# What makes a minibinder suit this fumarylacetoacetate hydrolase family protein?

## The starting design and its site

What is the target? It is a fumarylacetoacetate hydrolase family protein from Pseudomonadota, and the sequence shown may be one domain of it.

Target sequence: MTPPSAFDPAALGRRLAATHKGSTAVPHAEATPPDRDTAFRVQDATLASLGPIGGWKVGAKGLDQEPNCAPLPAAGFFSSGITLAGPPWRMRGIELEVAVRLAHDLVPRDGPPDAATVRAAIGEVLPAIEVVETRLADWRDSTPLAQLADLQSHGGMVLGAPSTLVPDDVDLRVVEAYLAFDGQPVAVTRGANPAADIWRLLSWLAWHCVQRGAPLRAGQVVTTGSCTGMLFAPEGAHVQAQLAGIGLVELRF

What is the binder? It is a 65-residue minibinder, and every step below replaces one or two of its residues.

Starting design: MSLDELLAAFVKAFKEIENEEDKEEAAKAFRRFFISVLREIFGASDEEIDAYTEKLEAELEKEIQ

Computed backbone of the complex, before any changes:
Amino acid sequence: MTPPSAFDPAALGRRLAATHKGSTAVPHAEATPPDRDTAFRVQDATLASLGPIGGWKVGAKGLDQEPNCAPLPAAGFFSSGITLAGPPWRMRGIELEVAVRLAHDLVPRDGPPDAATVRAAIGEVLPAIEVVETRLADWRDSTPLAQLADLQSHGGMVLGAPSTLVPDDVDLRVVEAYLAFDGQPVAVTRGANPAADIWRLLSWLAWHCVQRGAPLRAGQVVTTGSCTGMLFAPEGAHVQAQLAGIGLVELRF
Amino acid sequence: MSLDELLAAFVKAFKEIENEEDKEEAAKAFRRFFISVLREIFGASDEEIDAYTEKLEAELEKEIQ
């Protein structure tokens, strides 16, 4: 009997990168890695084709839940007010998030850094919209492992101006968020990020990235999960968002 | 979209808040946020802000009691 077919993260990463650049989407059955570690190897292979890392996304389904993450290509970061038109923007999932930009590298040596170390590395807080776009042909039927391998469905990241809020004052348990499509409110929330603890997310990510051979670097942006959940914008929509005390961010499709 | 719809959205959101230890502080924060949205996104007049903030406060008071 032959052994089971080996899963090939490099080959899948090349396919997902090609889809990101406009090639045919990958059926989820062909994109489901056997475990989390393999999903992260697929992410690495994808980013090898998409260019340098500009930042990361990290999130968790609850305080006690292990975070998930993905590296984000630098070429996919945009400024508030951008128009994202054309075929790449077909799903248009919208997530409103608190982001941080690192002022210093975070390279822990002996496990996850404490909150004080993380805080000291943050230079600014920003409002961010992640535009969610899958590279999977049949996303609705896909598994969490396929989605993780698919950069957690990262399409692009739109950043507002740096906030006047100092990093010490960020508290996901009380963050208030407003999201509207074409002037119509689609979400108003308070404390709706299920991770609740931004410092746990960032500490976990910093250690994970070192173990992965890609330490967090000064200048990179990290987003910390949706404060509104995911909502789908219509084609041509004007998306407007505000995080109370943090700032505004908007885009058009 | 009317300011009545925005008010309704904020009231609905406040009703859905769970595990809030200090509901009065949350209501004050929501009031400040509502004013900010009215001003920065909707360009509401001072009269509109005053009127709608009064309406929001009345609705949030019901939820605290």

How far can the results be trusted? Both the complexes and the binding outcomes are computed from models, not measured, so whether any of these designs really binds is unknown.

How does the starting design sit? Two binder helices lie against a patch of target strands and a nearby loop. From helix 1, L6 touches the target's Y178, A9 touches P185, and F10 and A13 meet V188. M1, in the loop before that helix, rests on Q184 and P185. Helix 2 brings F30 to V188 and R190, F33 to E176, A177, Y178 and A244, and V37 and I41 to Y178, with I41 also reaching L248. The polar contacts are fewer: S36 and E40 hydrogen-bond to Q242, and E20 forms a salt bridge with R190. I17, between the helices, also lies against R190.

## Helix 1 over V188

What is A13V predicted to do to the interaction with the target?

Prediction: It loosens the interaction severely, so the running best remains the starting design. A13 is a small helix 1 residue resting against the target's V188. With V13 the model settles on no dependable pose, so there are no new contacts to compare. One inference is that there is little room here for a bulkier side chain.

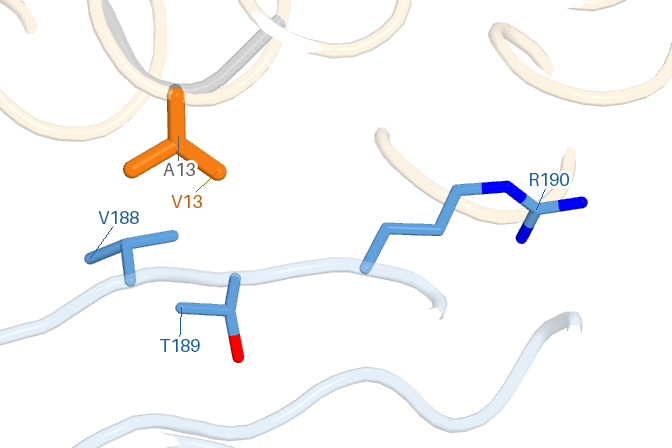
Close-up of A13V, with the old side chain in gray, the new one in orange and the target's V188, T189 and R190 in blue; the variant is laid onto the earlier design's pose. Dashes in these pictures mark polar contacts in a single prediction; some don't hold up in repeat predictions, and the text doesn't count them.

How is the predicted favourability of binding affected by A13W?

Prediction: It goes down, again by a large margin, and the running best stands. The same alanine contact with V188 is at stake, and W13 also lacks a reliable modeled position. Tryptophan is far larger than alanine, so crowding is again a plausible inference, though the contacts cannot confirm it.

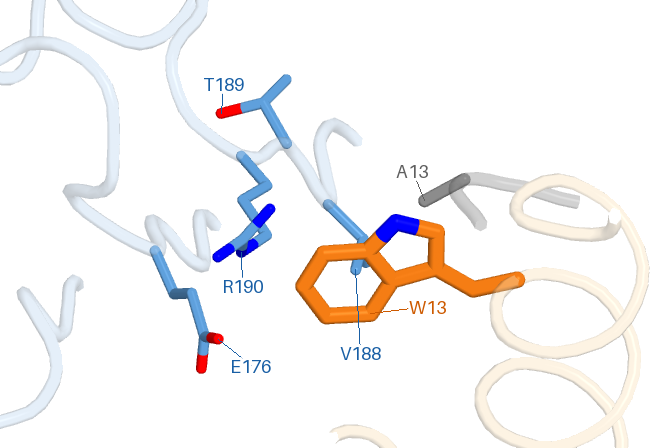
Close-up of A13W with the target's E176, V188, T189 and R190.

## The end of helix 2 and the start of helix 1

Is the F42Y variant predicted to gain or lose affinity for the target compared with the running best?

Prediction: It gains affinity, by a large margin, and becomes the running best. F42, late in helix 2, has only slight contact with the target's Y178 and G183. Y42 lies firmly against Y178, and its side chain hydrogen-bonds to Y178 and to the backbone of G183. Elsewhere, F10 now touches Y178 too. The likely reason is that tyrosine keeps the aromatic ring and adds a hydroxyl that can hydrogen-bond.

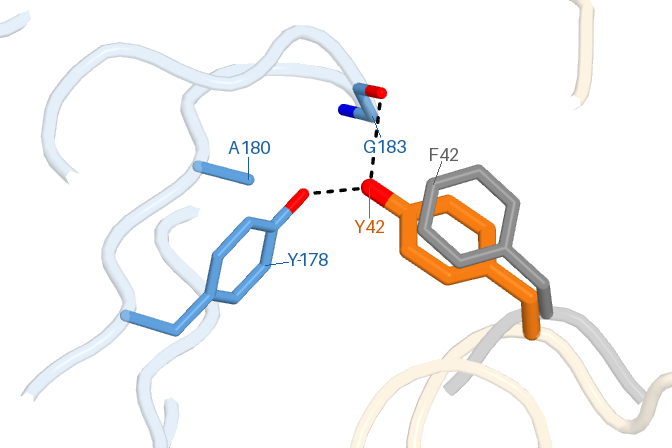
Close-up of F42Y with the target's Y178, A180 and G183.

What is the expected binding outcome of E5R?

Prediction: No meaningful shift, and the replacement is not carried forward. E5, in helix 1, has little contact with the target's Q184, whereas R5 hydrogen-bonds to it. Meanwhile M1 loses its contact with P185. The gain and the loss may offset each other, but that is only an inference.

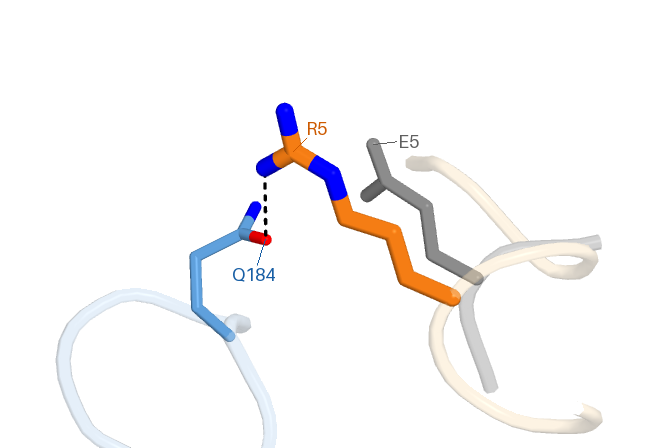
Close-up of E5R with the target's Q184.

## The middle of helix 2, with F10 and E40

Quick sanity check on A29Y with F33W: predicted gain, loss, or wash?

Prediction: Loss, and a large one; the running best keeps A29 and F33. A29 has only marginal contact with the target's E176 and R190, while Y29 meets G183 and Q240. F33 touches E176, A177, Y178, V188 and A244; W33 keeps only Y178 from that set and turns to A180, P185, Q240, A241, Q242 and L248. The binder adopts a different pose, perhaps because two larger aromatic side chains do not fit the old one. The step cannot say which replacement matters more.

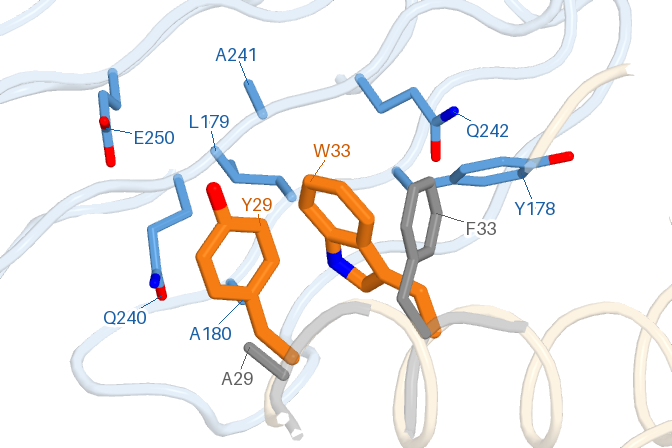
Close-up of F33W and A29Y with the target's Y178, L179, A180, Q240, A241, Q242 and E250; the old binder is laid onto the new pose.

What are F10N and E40K together predicted to do to the interaction with the target?

Prediction: They loosen it greatly, and neither is kept. F10 covers the target's Y178 and V188 from helix 1, while E40 on helix 2 hydrogen-bonds to Q242 and touches L248. Neither N10 nor K40 has a trustworthy modeled placement. Asparagine is a polar substitute for an aromatic ring, and lysine reverses glutamate's charge; either change could plausibly hurt, and the pair does not separate them.

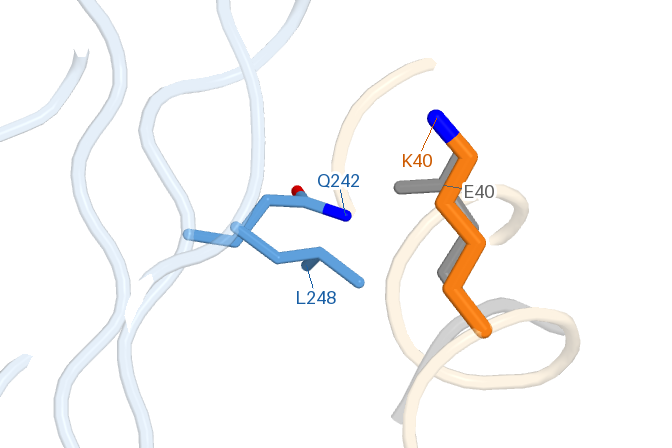
Close-up of E40K with the target's Q242 and L248; the variant is laid onto the earlier design's pose.

How is the predicted favourability of binding affected by A29F?

Prediction: It goes down sharply, leaving the running best as it was. On paper the contacts grow: A29 has slight contact with the target's E176 and R190, while F29 lies against E176, V188, T189 and R190, and F33 adds Q242. The contacts therefore do not explain the loss. The size of the new ring may strain the fit, but that is an inference.

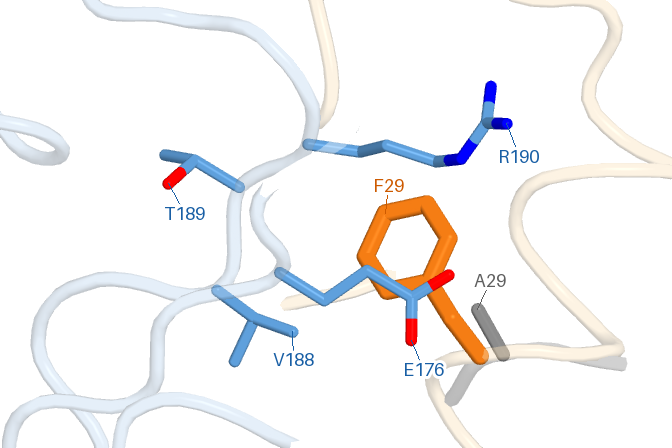
Close-up of A29F with the target's E176, V188, T189 and R190; the old binder is laid onto the new pose.

Is the variant with F33W and Y42W predicted to gain or lose affinity compared with the running best?

Prediction: It loses affinity, by a wide margin, and both replacements are dropped. W33 keeps all of F33's contacts, adds the target's T189 and hydrogen-bonds to Q242. W42 keeps a hydrogen bond to Y178, but gives up Y42's close contact with that residue and its hydrogen bond to the backbone of G183. The visible losses are at position 42, which may point there, yet the two changes are not tested apart.

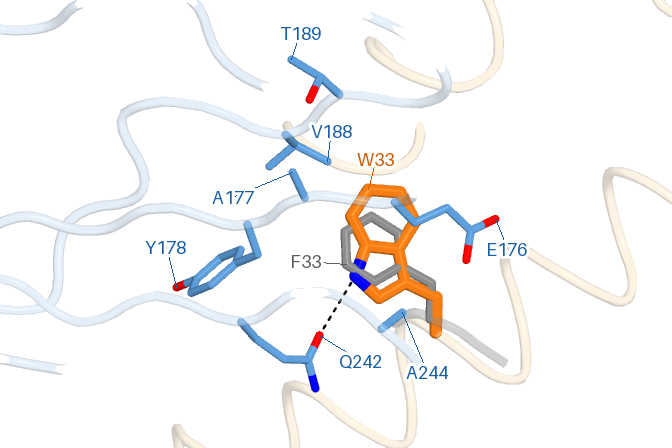
Close-up of F33W with the target's E176, A177, Y178, V188, T189, Q242 and A244.

## Along helix 2, from F30 to E40

What is the expected binding outcome of F30M with V37E?

Prediction: A large reduction, so F30 and V37 stay. F30 covers the target's V188 and R190, and V37 rests on Y178. The model gives neither M30 nor E37 a dependable position. Placing a charged glutamate where an apolar valine meets an aromatic ring is a likely problem, but the contribution of F30M remains unknown.

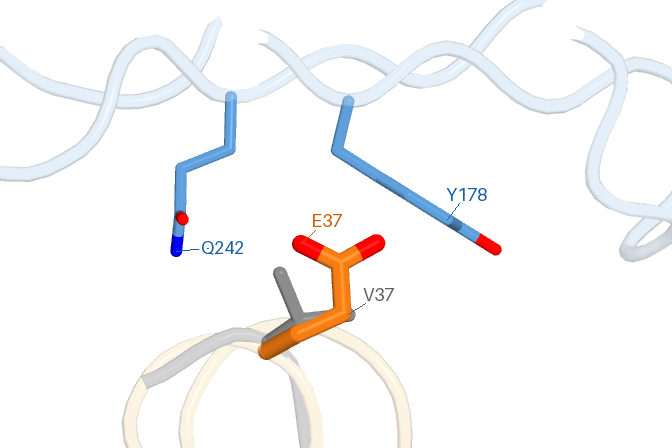
Close-up of V37E with the target's Y178 and Q242; the variant is laid onto the earlier design's pose.

Quick sanity check on E40Q: predicted gain, loss, or wash?

Prediction: Wash, and E40 stays in the running best. Q40 does what E40 does, hydrogen-bonding to the target's Q242 and touching L248. The inference is that the negative charge matters little here, since a neutral side chain of similar size keeps the same contacts.

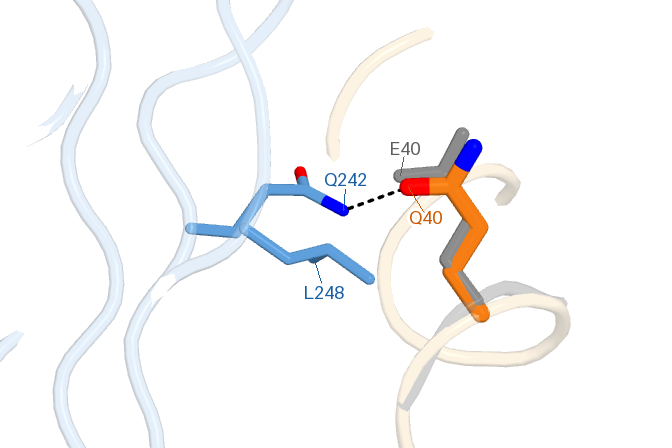
Close-up of E40Q with the target's Q242 and L248.

## The first residue, and S36 on helix 2

What is M1S predicted to do to the interaction with the target?

Prediction: It loosens the interaction drastically, and M1 is retained. M1 lies against the target's Q184 and P185 from the loop before helix 1. S1 has no reliable modeled placement. Serine is smaller and more polar than methionine, so it probably cannot supply the same apolar cover.

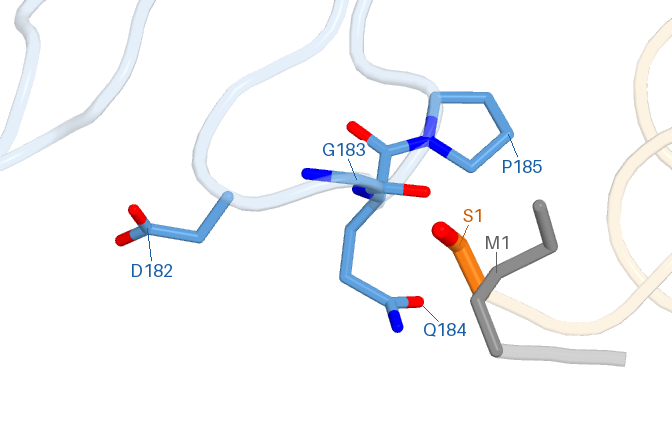
Close-up of M1S with the target's D182, G183, Q184 and P185; the variant is laid onto the earlier design's pose.

How is the predicted favourability of binding affected by S36N?

Prediction: It goes down, clearly though not drastically, and S36 is kept. S36 hydrogen-bonds to the target's Q242 through both its backbone and its side chain. N36 keeps only the backbone bond. Asparagine is polar too, so its larger size may be what makes it a poorer match.

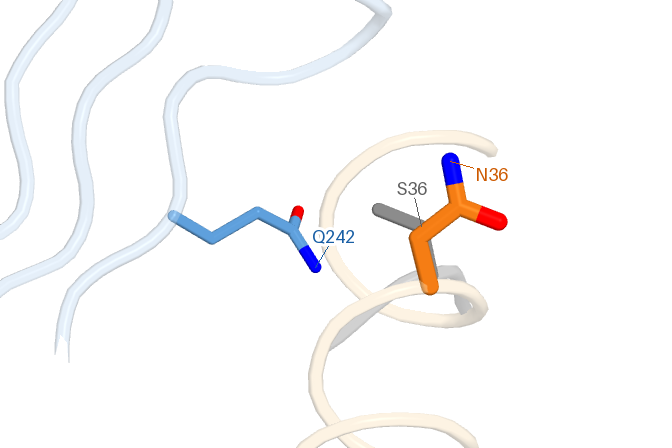
Close-up of S36N with the target's Q242.

## The helix turn, the R190 side and the far end of helix 2

Is the variant with I17T and E40I predicted to gain or lose affinity compared with the running best?

Prediction: It loses affinity, by a plain margin, and is set aside. I17 touches the target's R190, while T17 hardly does. I40 keeps E40's contact with L248 but cannot hydrogen-bond to Q242 through its apolar side chain. Elsewhere, F30 gains contact with E176 and a backbone hydrogen bond to it, and F33 gains Q242; M1 loses P185, F10 loses Y178 and F33 loses V188. The shares of the two replacements cannot be told apart.

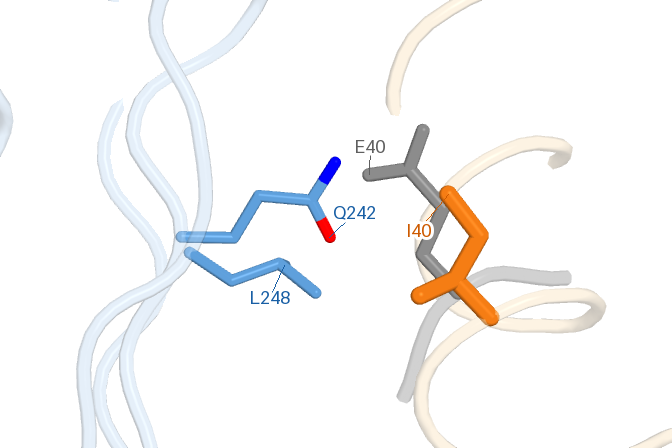
Close-up of E40I with the target's Q242 and L248.

What is the expected binding outcome of A26M with I41V?

Prediction: A reduction, of plain size, so the running best does not change. M26 lies against the target's R190, which A26 scarcely reaches. I41 touches Y178 and L248, but V41 loses both and meets Q240 instead. E5 gains a hydrogen bond to Q184 while M1 loses P185. Valine's smaller side chain may cover less of the surface, though the step does not isolate it.

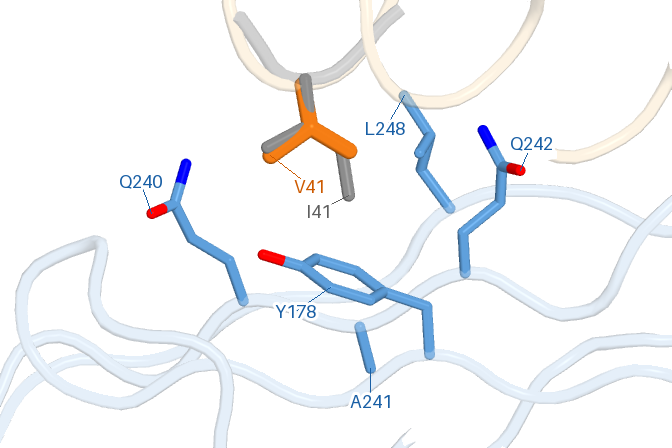
Close-up of I41V with the target's Y178, Q240, A241, Q242 and L248.

## F10 and S36, then the R190 side again

Quick sanity check on F10L with S36A: predicted gain, loss, or wash?

Prediction: Loss, and a heavy one; F10 and S36 remain. F10 covers the target's Y178 and V188, and S36 hydrogen-bonds to Q242 by backbone and side chain. Neither L10 nor A36 is placed with any certainty. Alanine's side chain cannot hydrogen-bond, and leucine has no aromatic ring, but this pair does not divide the blame.

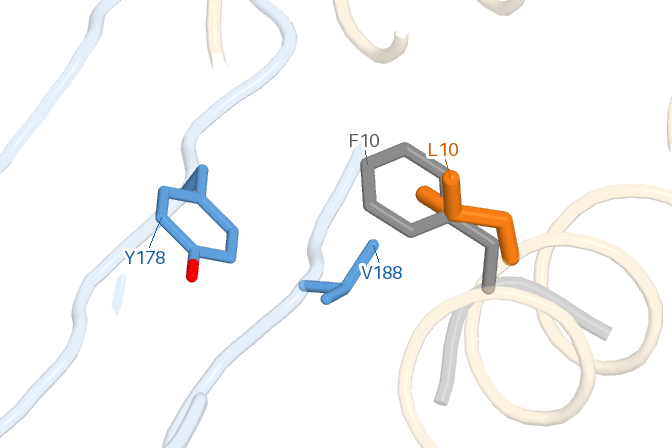
Close-up of F10L with the target's Y178 and V188.

What are E20K and A29S together predicted to do to the interaction with the target?

Prediction: They tighten it, by a plain margin, and both join Y42 in the running best. E20's salt bridge with the target's R190 disappears, and K20 has no steady contact. S29, however, hydrogen-bonds to E176 and R190, which A29 scarcely touches. Around them, A26 gains R190, F30 gains E176 and F33 gains Q242, while I17 loses R190, F33 loses V188 and E40 loses its hydrogen bond to Q242. Serine's small, polar side chain plausibly suits this charged pair, but the credit cannot be assigned to it alone.

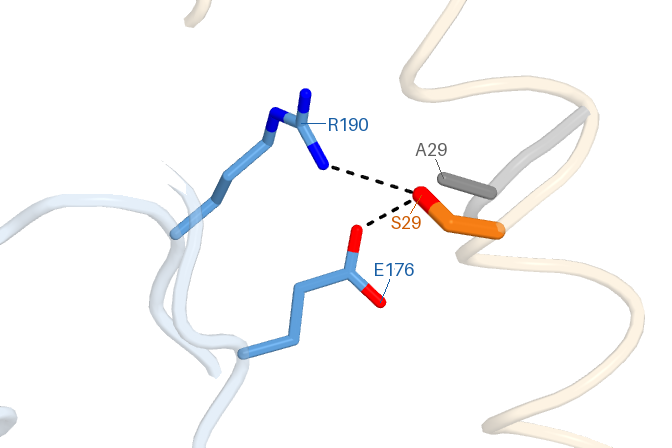
Close-up of A29S with the target's E176 and R190.

## Helix 1 and its partner Y42

How is the predicted favourability of binding affected by F10L alone?

Prediction: It goes down, by a large margin, and F10 stays. L10 still touches the target's V188 but no longer Y178. M1 also loses G183, Q184 and P185. New contacts appear, with S2 hydrogen-bonding to the backbone of G183, E5 touching P185 and A9 touching V188, yet they do not make up for the change. Leucine's lack of an aromatic ring is a likely cause.

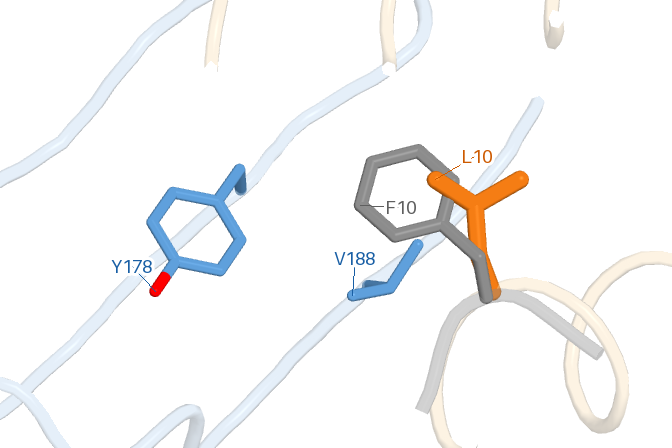
Close-up of F10L with the target's Y178 and V188.

Is the variant with F10Q and Y42F predicted to gain or lose affinity compared with the running best?

Prediction: It loses affinity, heavily, and neither replacement is kept. F10 covers the target's Y178 and V188, and Y42 touches Y178 and G183 while hydrogen-bonding to Y178 and to the backbone of G183. Neither new side chain has a dependable modeled position. Q10 replaces a ring with a polar chain and F42 lacks the hydroxyl, so both may contribute.

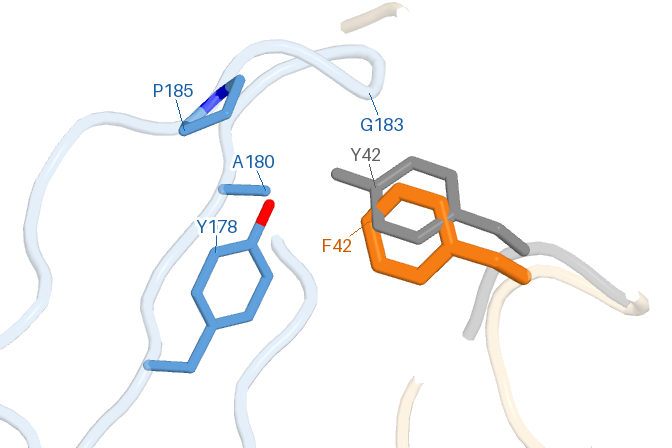
Close-up of Y42F with the target's Y178, A180, G183 and P185; the variant is laid onto the earlier design's pose.

## The overall best design

Which design finishes as the overall best? It is the starting design with F42Y, E20K and A29S, predicted to bind far better than the start.

Final design: MSLDELLAAFVKAFKEIENKEDKEEAAKSFRRFFISVLREIYGASDEEIDAYTEKLEAELEKEIQ

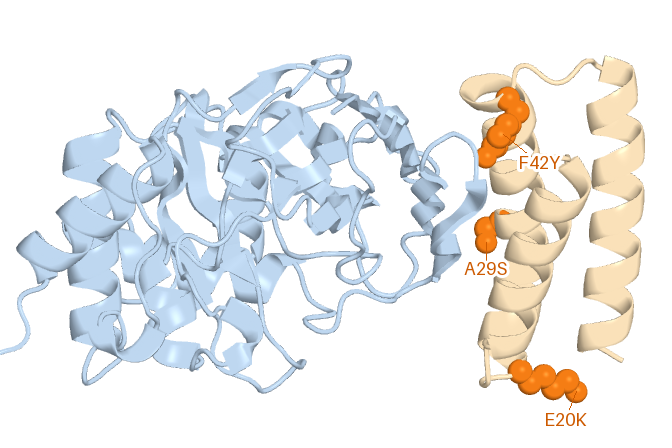
The whole final complex, with the target in pale blue, the binder in pale orange, and the side chains that differ from the start as orange spheres.

## What this target wants from a binder

Which positions carry the interface? The predictions favor an aromatic residue at F10, over the target's Y178 and V188: leucine alone is costly, and asparagine and glutamine appear only in pairs that fare badly. At position 42 they favor tyrosine, whose ring meets Y178 and whose hydroxyl suits hydrogen bonding to Y178 and the G183 backbone. M1 is best left as a sizeable apolar residue against the loop at G183, Q184 and P185.

Where should side chains stay small? A13 is best kept as alanine, since valine and tryptophan both fare much worse. Position 29 also disfavors bulk: phenylalanine alone is harmful, while serine, which can hydrogen-bond to E176 and R190, appears in a favorable pair. Serine at 36 suits Q242 better than asparagine does.

Where is there freedom, or doubt? Position 40 accepts glutamine as well as glutamate, and the final design keeps its L248 contact without the Q242 hydrogen bond. E5R is neutral. E20's salt bridge with R190 appears dispensable in the final setting, where D22 forms one instead. F30, F33, V37 and I41 supply much of the apolar cover, and changes there accompany losses, but only in pairs, so keeping them is the cautious choice rather than a proven rule.

What should be avoided? The predictions speak against bulk at 13 and 29, against losing the ring at 10, and against trading M1 for a small polar residue. Extra contacts alone are no guarantee, as A29F shows.